# A Helical Minibinder on an Anti-Sigma Factor Antagonist, Change by Change

The target is an anti-sigma factor antagonist from Chloroflexota, possibly one domain of the full protein.

Target sequence: MQITQHAVDEQTMVIALDGILNATTADQLKQTFHQVAEAGTRTVVLDMSKVHFIDSAGLAALIAGSKMLGGGNQCLQIAGLQPQAQMLFKLTMFDKVFGVHADVASALKACRR

Starting minibinder, the first reference: SNEELLKVRALVLYAMEYRREKGVSIEEVKEDLKEIIDFMEENGLIEDKEEVLEVAFEVLDEVEKEQ

This is the structural model for those sequences.
């Protein structure tokens, strides 16, 4: 899985995922969340538009990331869920916990400062 | 509620199907499910974590025995 990131401002980061989010790649994502949280990031927009598969370990990584960002559910916004991930978010009701958006632009508007 | 338990059953069946494909151990799936269910309770998505966990593990053990 490839992870790219770019800062929108000093406290907001867009993290883009490309690949499969499973047990092996979940650790990579957790490390990324840890690094951006230590650097002072308060809000992450997670672009999942290129993630075609996520499992339970991937879902657990999102939980860990939210907690690293301060435990506020408004701090982690999800953009571009594909159908497989969207079904899992509905089954876990994560779509009621995390902001879910069609694209990064919409997610950034929800993060308004 | 019955709706909560039906969703949890679907989640467990889904997780077990992916486990077979990816070679993840049943214990790893159980740990992930505990984390997910704890988070759901923390956010008011389920009322009784222990009941939901009990159902989740019963479904998981049944699927495992059928193999």
């Amino acid at each position: 899985m490839q992870i790219t990131q770019h800062a929108v401002d000093e406290q907001t980061m867009v993290i883009a995922l490309d690949g499969i989010l499973n047990a092996t790649t979940a650790d990579q994502l957790k490390q990324t969340f840890h690094q951006v949280a230590e650097a002072g990031t308060r809000t992450v927009v997670l672009d999942m538009s290129k993630v075609h598969f996520i499992d339970s370990a991937g879902l657990a990584a999102l939980i860990a990331g939210s907690k690293m960002l301060g435990g506020g559910n408004q701090c982690l916004q999800i953009a571009g869920l594909q159908p497989q991930a969207q079904m899992l978010f509905k089954l876990t009701m994560f779509d009621k916990v995390f902001g879910v958006h069609a694209d990064v632009a919409s997610a950034l508007k929800a993060c308004r400062r | 509620s019955n709706e909560e338990l039906l969703k949890v059953r679907a989640l467990v069946l889904y997780a077990m199907e992916y486990r077979r494909e990816k070679g993840v151990s049943i214990e790893e799936v159980k740990e992930d499910l505990k984390e997910i269910i704890d988070f759901m309770e923390e956010n008011g998505l389920i009322e009784d974590k222990e009941e939901v966990l009990e159902v989740a593990f019963e479904v998981l053990d049944e699927v495992e025995k059928e193999q």

No laboratory binding data enter this document; every structure and every effect described here is computed.

## The loop and the second helix

The first variant carries L45E. In the reference, binder L45 sits in the loop after helix 2, where its greasy side chain rests against target M93 and V97. The change puts a negatively charged carboxylate in that place. The variant is less likely to bind, by the model, so L45 stays. E45 has no dependable placement in the predicted complex. A likely reason is that a charged group is a poor partner for the hydrophobic side chains of M93 and V97.

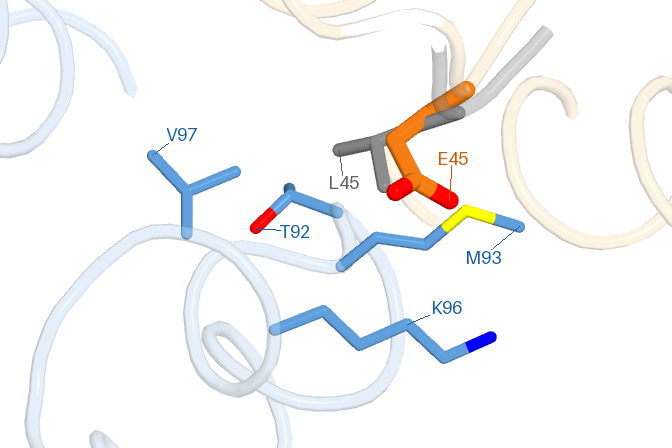
Close-up of L45E, with the old side chain in gray, the new one in orange and target residues T92, M93, K96 and V97 in blue. Only one of the repeated predictions is pictured each time, with dashes for its possible hydrogen bonds; the text counts only contacts that most of the models share.

The next variant changes D32K in binder helix 2. D32 hydrogen-bonds to target S56 and to the backbone of target A57, and it also lies against both residues. Lysine is longer and reverses the charge. Predicted binding is far weaker, and the reference keeps D32. The model cannot settle on a position for K32, and the hydrogen bonds of D32 are no longer seen. The loss probably reflects how poorly a long, positively charged side chain replaces a short, negatively charged one here.

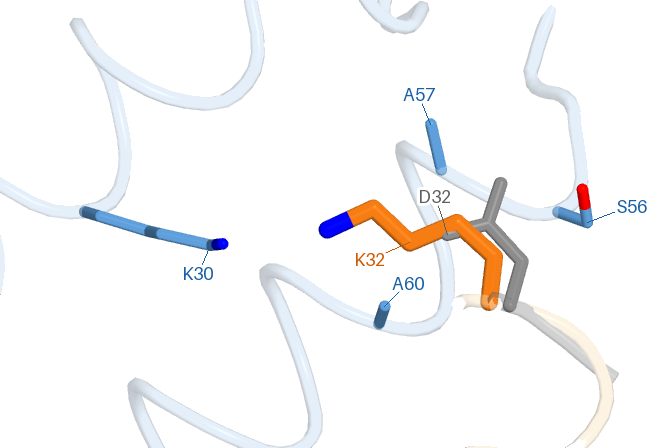
Close-up of D32K near target residues K30, S56, A57 and A60.

Position 45 returns with L45T, tested on the same reference. The old leucine touches target M93 and V97; threonine is smaller and carries a hydroxyl group. The model sees practically no difference in binding, and the change is not carried forward. T45 still touches M93 but not V97, while binder Y14 loses its packing against target Q84. Threonine is polar but uncharged, so the penalty for E45 may owe more to its charge than to polarity alone.

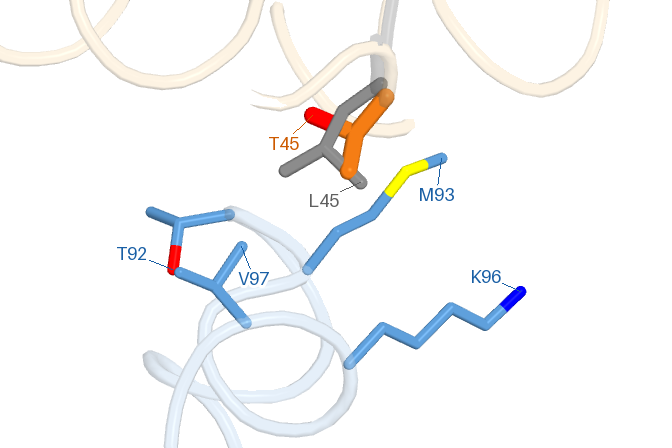
Close-up of L45T beside target residues T92, M93, K96 and V97.

I36H moves to the middle of the helix 2 surface. Binder I36 is surrounded by target S56, L59, I63, T92 and F94, a largely hydrophobic set. Histidine brings a polar ring. This variant is a much poorer predicted binder, so I36 remains in the reference. H36 finds no reliable pose. The polar ring probably suits these mostly greasy neighbors badly.

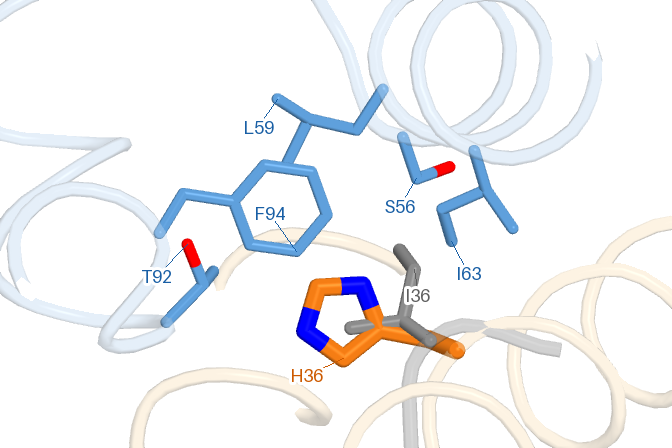
Close-up of I36H among target residues S56, L59, I63, T92 and F94.

Two changes come together in Y18I + F39V. Binder Y18, on helix 1, packs against target F53. Binder F39, on helix 2, reaches target I63, F94, V97 and F98. Both changes replace an aromatic ring with a smaller aliphatic side chain. The pair is expected to be a far weaker binder, and neither change is kept. Neither I18 nor V39 has a confident placement. Lost aromatic surface is a plausible cause, but this variant cannot divide the blame between the two positions.

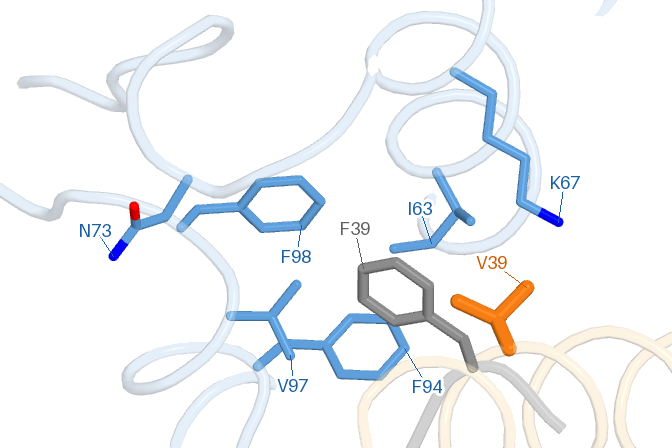
Close-up of F39V, with target residues I63, K67, N73, F94, V97 and F98.

## The first helix, away from direct contact

L13R is a change in binder helix 1, at a residue with no steady contact with the target. It exchanges a hydrophobic side chain for a long, positively charged one. The variant is predicted to improve binding, and R13 enters the reference. R13 itself still makes no steady target contact. Elsewhere, binder K7 now packs against target L91, but that small shift does not clearly explain the gain.

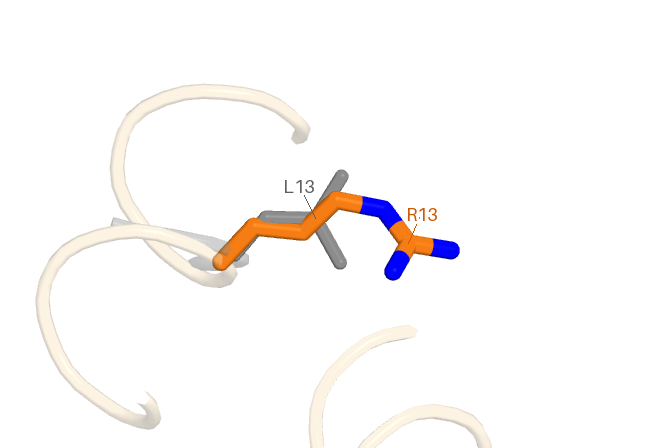
Close-up of L13R, where no target residue is close enough to be drawn.

With R13 in place, the next variant makes V8M, also on helix 1. V8 has no steady contact with the target, and methionine is a longer, more flexible hydrophobic side chain. Predicted binding is essentially unchanged, and the reference keeps V8. M8 makes no steady contact either, which fits the flat result.

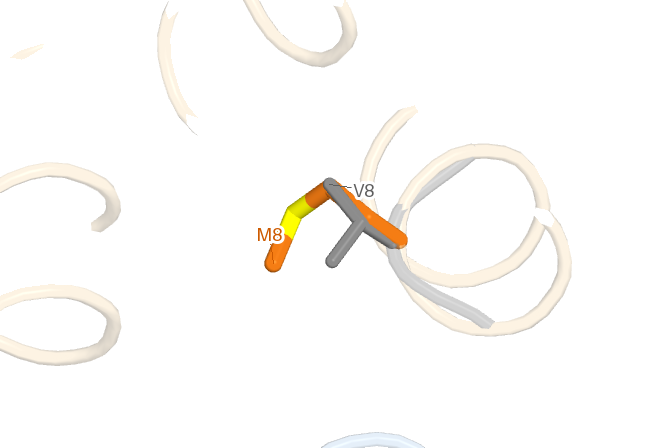
Close-up of V8M, with no target residue near enough to be drawn.

## The hydrophobic face of helix 2

I36L keeps both the hydrophobic character and the number of atoms at binder position 36, altering only where the side chain branches. The isoleucine it replaces lies among target S56, L59, I63, T92 and F94. By the model, the variant is much less likely to bind, and I36 stays. L36 has no trustworthy pose. Since leucine is just as greasy, the likely issue is shape: this site seems to need more than hydrophobicity.

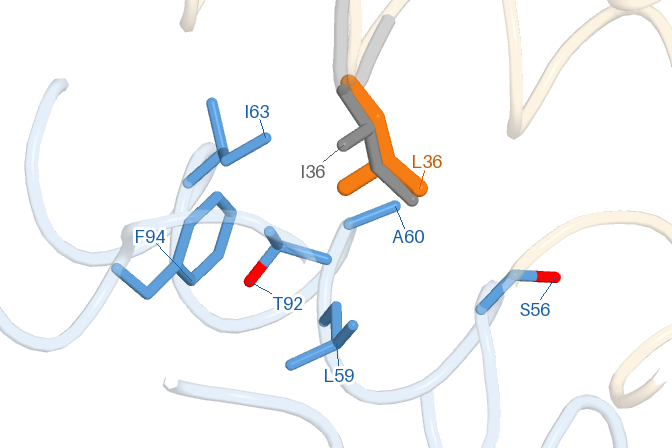
Close-up of I36L near target residues S56, L59, A60, I63, T92 and F94.

F39M tests binder position 39 by itself. Phenylalanine packs on target I63, F94, V97 and F98; methionine is also hydrophobic, but flexible and without a ring. The change is predicted to impair binding severely, and the reference retains F39. The model places M39 without confidence. Together with the earlier pair containing F39V, this suggests that an aromatic ring matters here, and the methionine result shows that F39 is sensitive in its own right.

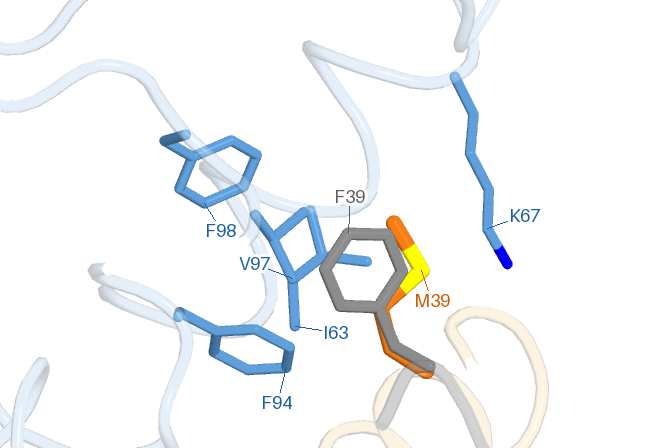
Close-up of F39M with target residues I63, K67, F94, V97 and F98.

## Helix 1 and its neighbors

K7A + Y14V changes two contact residues on binder helix 1. K7 packs on target L91 while its positive charge sits near that of target K96. Y14 packs on target F53, M87 and L88, and hydrogen-bonds to Q84 and to the backbone of I54. The variant is a poorer predicted binder, and both original residues stay. A7 has only a marginal contact with L91, and V14 has no steady one. Binder D32 also loses its hydrogen bonds to S56 and the backbone of A57, and binder L45 no longer packs on K96. Valine cannot replace the hydrogen bonds of tyrosine's hydroxyl, a probable part of the loss, though the two changes are not separated.

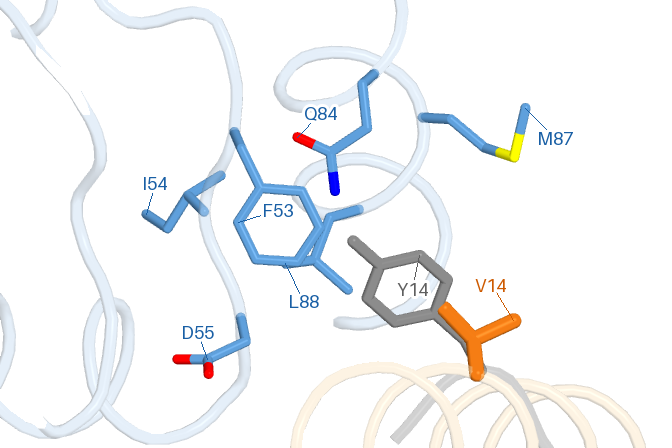
Close-up of Y14V beside target residues F53, I54, D55, Q84, M87 and L88.

In M40I, the position is on binder helix 2, where M40 packs against target T92. Isoleucine is also hydrophobic, but stiffer and branched. The variant comes out level with the reference in predicted binding, and M40 is kept. I40 touches T92 and adds M93. Binder Y18 gains a hydrogen bond to target D55, while L45 loses its contact with V97. One hydrophobic side chain for another appears to be a neutral exchange here.

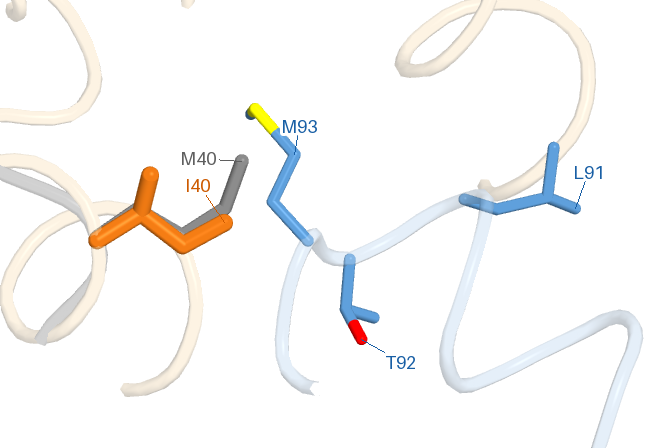
Close-up of M40I near target residues L91, T92 and M93.

L45Q brings a neutral, polar side chain to the loop. In the current reference, binder L45 packs on target M93, K96 and V97. This variant is expected to be a weaker binder, and L45 stays. Q45 keeps only M93. Binder K7 gains contact with M93, while I36 loses F94. Reduced hydrophobic contact may contribute, but it is not a full account, because the smaller T45 also gave up V97 without a predicted cost.

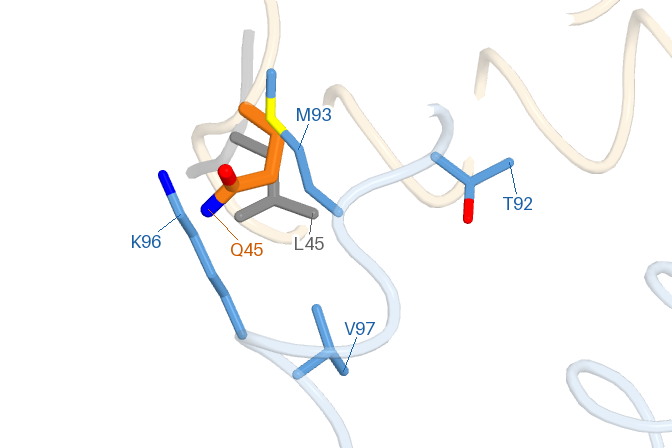
Close-up of L45Q with target residues T92, M93, K96 and V97.

M40Q replaces the same methionine that packs on target T92, this time with a polar side chain of similar length. Predicted binding is stronger, and Q40 joins R13 in the reference. The glutamine side chain now hydrogen-bonds to the backbone of T92. That added polar interaction is a reasonable explanation, since the hydrophobic swap to isoleucine made no difference.

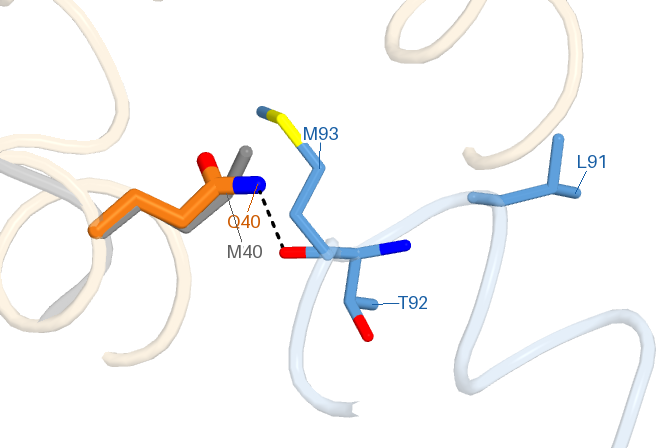
Close-up of M40Q beside target residues L91, T92 and M93.

## Two helices, revisited

I36V shortens the binder side chain at position 36 by one carbon while keeping its branched shape. In the updated reference, I36 packs on target S56, L59, T92 and F94. The variant is less likely to bind, by the model, and I36 is retained. V36 still touches T92 and F94 but loses S56 and L59. The smaller side chain probably fills the site less completely. Even so, the predicted loss is milder than with histidine or leucine.

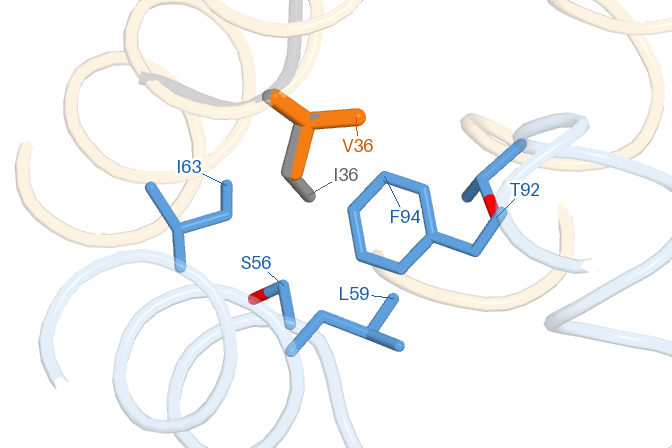
Close-up of I36V among target residues S56, L59, I63, T92 and F94.

A10P turns to binder helix 1, where A10 packs on target L91. Proline is hydrophobic too, but its ring restricts the backbone. The predicted binding is drastically weaker, so A10 remains. P10 still packs on L91, so the direct contact does not explain the result. A likelier cause is that proline disturbs the helix carrying many of the binder's contacts.

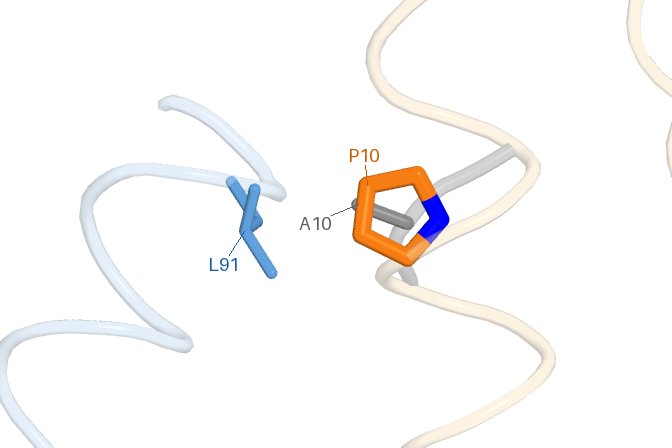
Close-up of A10P with target residue L91.

A10E + Y18M changes two helix 1 positions at once. A10 rests on target L91; Y18 packs on target F53 and D55. The first change adds a negative charge, and the second trades an aromatic ring for a flexible hydrophobic chain. The model rates the variant about equal to the reference, and neither change is adopted. E10 still packs on L91 and M18 still packs on F53, though D55 is lost. Binder K22 gains contact with F53 as Y14 loses it. The retained contacts fit a neutral result, but opposing effects of the two changes could be hidden within it.

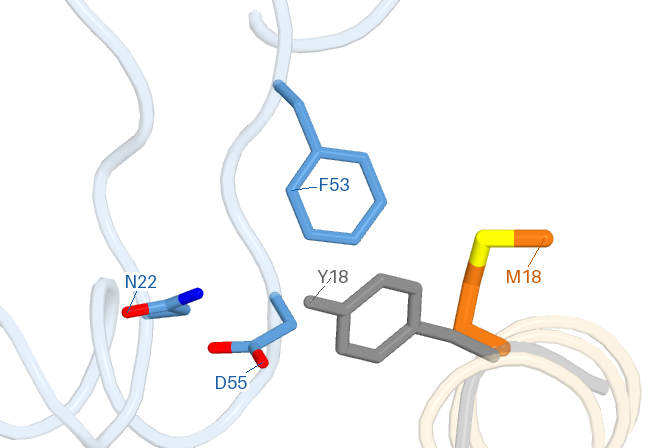
Close-up of Y18M near target residues N22, F53 and D55.

A10R + A15V also alters binder helix 1 at two positions. A10 packs on target L91, while A15 has no steady target contact. Arginine is long and positively charged; valine is a modestly larger hydrophobic residue. The variant is a better predicted binder, and both changes enter the reference. R10 packs on L91, and V15 now packs on target S56. Binder Y14 loses F53 and Y18 loses D55. The larger side chains may supply useful extra packing, but the pair does not show which change matters.

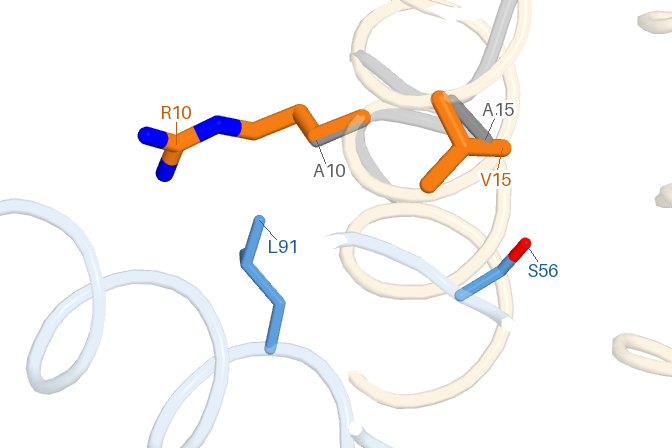
Close-up of A10R + A15V with target residues S56 and L91.

## The complete design

The last reference is the best design overall. It carries L13R, M40Q, A10R and A15V, and is predicted to be a far stronger binder than the starting minibinder.

Final sequence: SNEELLKVRRLVRYVMEYRREKGVSIEEVKEDLKEIIDFQEENGLIEDKEEVLEVAFEVLDEVEKEQ

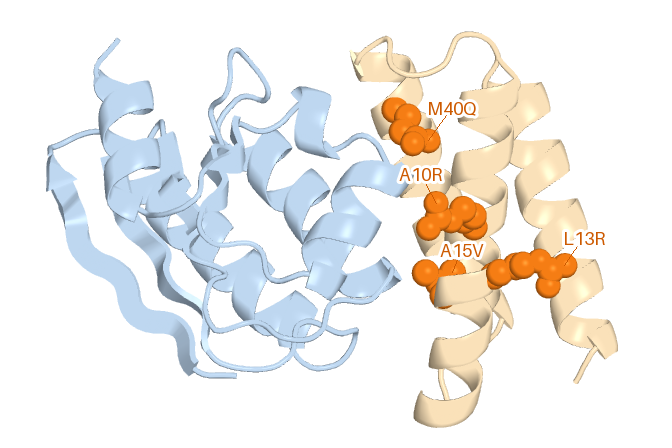
The whole final complex, with the target in pale blue, the binder in pale orange and the side chains that differ from the start as orange spheres.

## What this target wants from a binder

The predictions favor a well-fitted hydrophobic patch on binder helix 2. Position 36 wants isoleucine: histidine, leucine and even valine are all predicted to cost binding, so both greasiness and shape seem to count. Position 39 favors phenylalanine against target I63, F94, V97 and F98. Methionine alone is much worse there, and valine fares no better in a pair.

Polar chemistry belongs at the edges of that patch. At position 32, the predictions favor a short, negatively charged aspartate facing target S56 and A57, and lysine should be avoided. At position 40, glutamine, with its hydrogen bond to the backbone of T92, is preferred over methionine, while isoleucine offers no advantage over methionine.

On helix 1, the safest course is to keep the tyrosine at position 14, with its mix of packing and hydrogen bonding, and the lysine at position 7, although they were changed only together. Position 18 is less certain: isoleucine appears in a poor pair and methionine in a neutral one. Position 10 should not be proline. Arginine there and valine at position 15 are favored as a pair, with their separate shares unknown. Arginine at position 13 is also favored, for reasons the contacts leave open.

In the loop, leucine at position 45 is a sound choice beside M93, K96 and V97. Threonine looks tolerable, whereas glutamate and glutamine are predicted to weaken binding.

Some contacts were never tested by a change: binder E42 forms a salt bridge with target K67, L11 packs on T92, and N43 packs on V97. Keeping them is reasonable, but their importance remains an open question.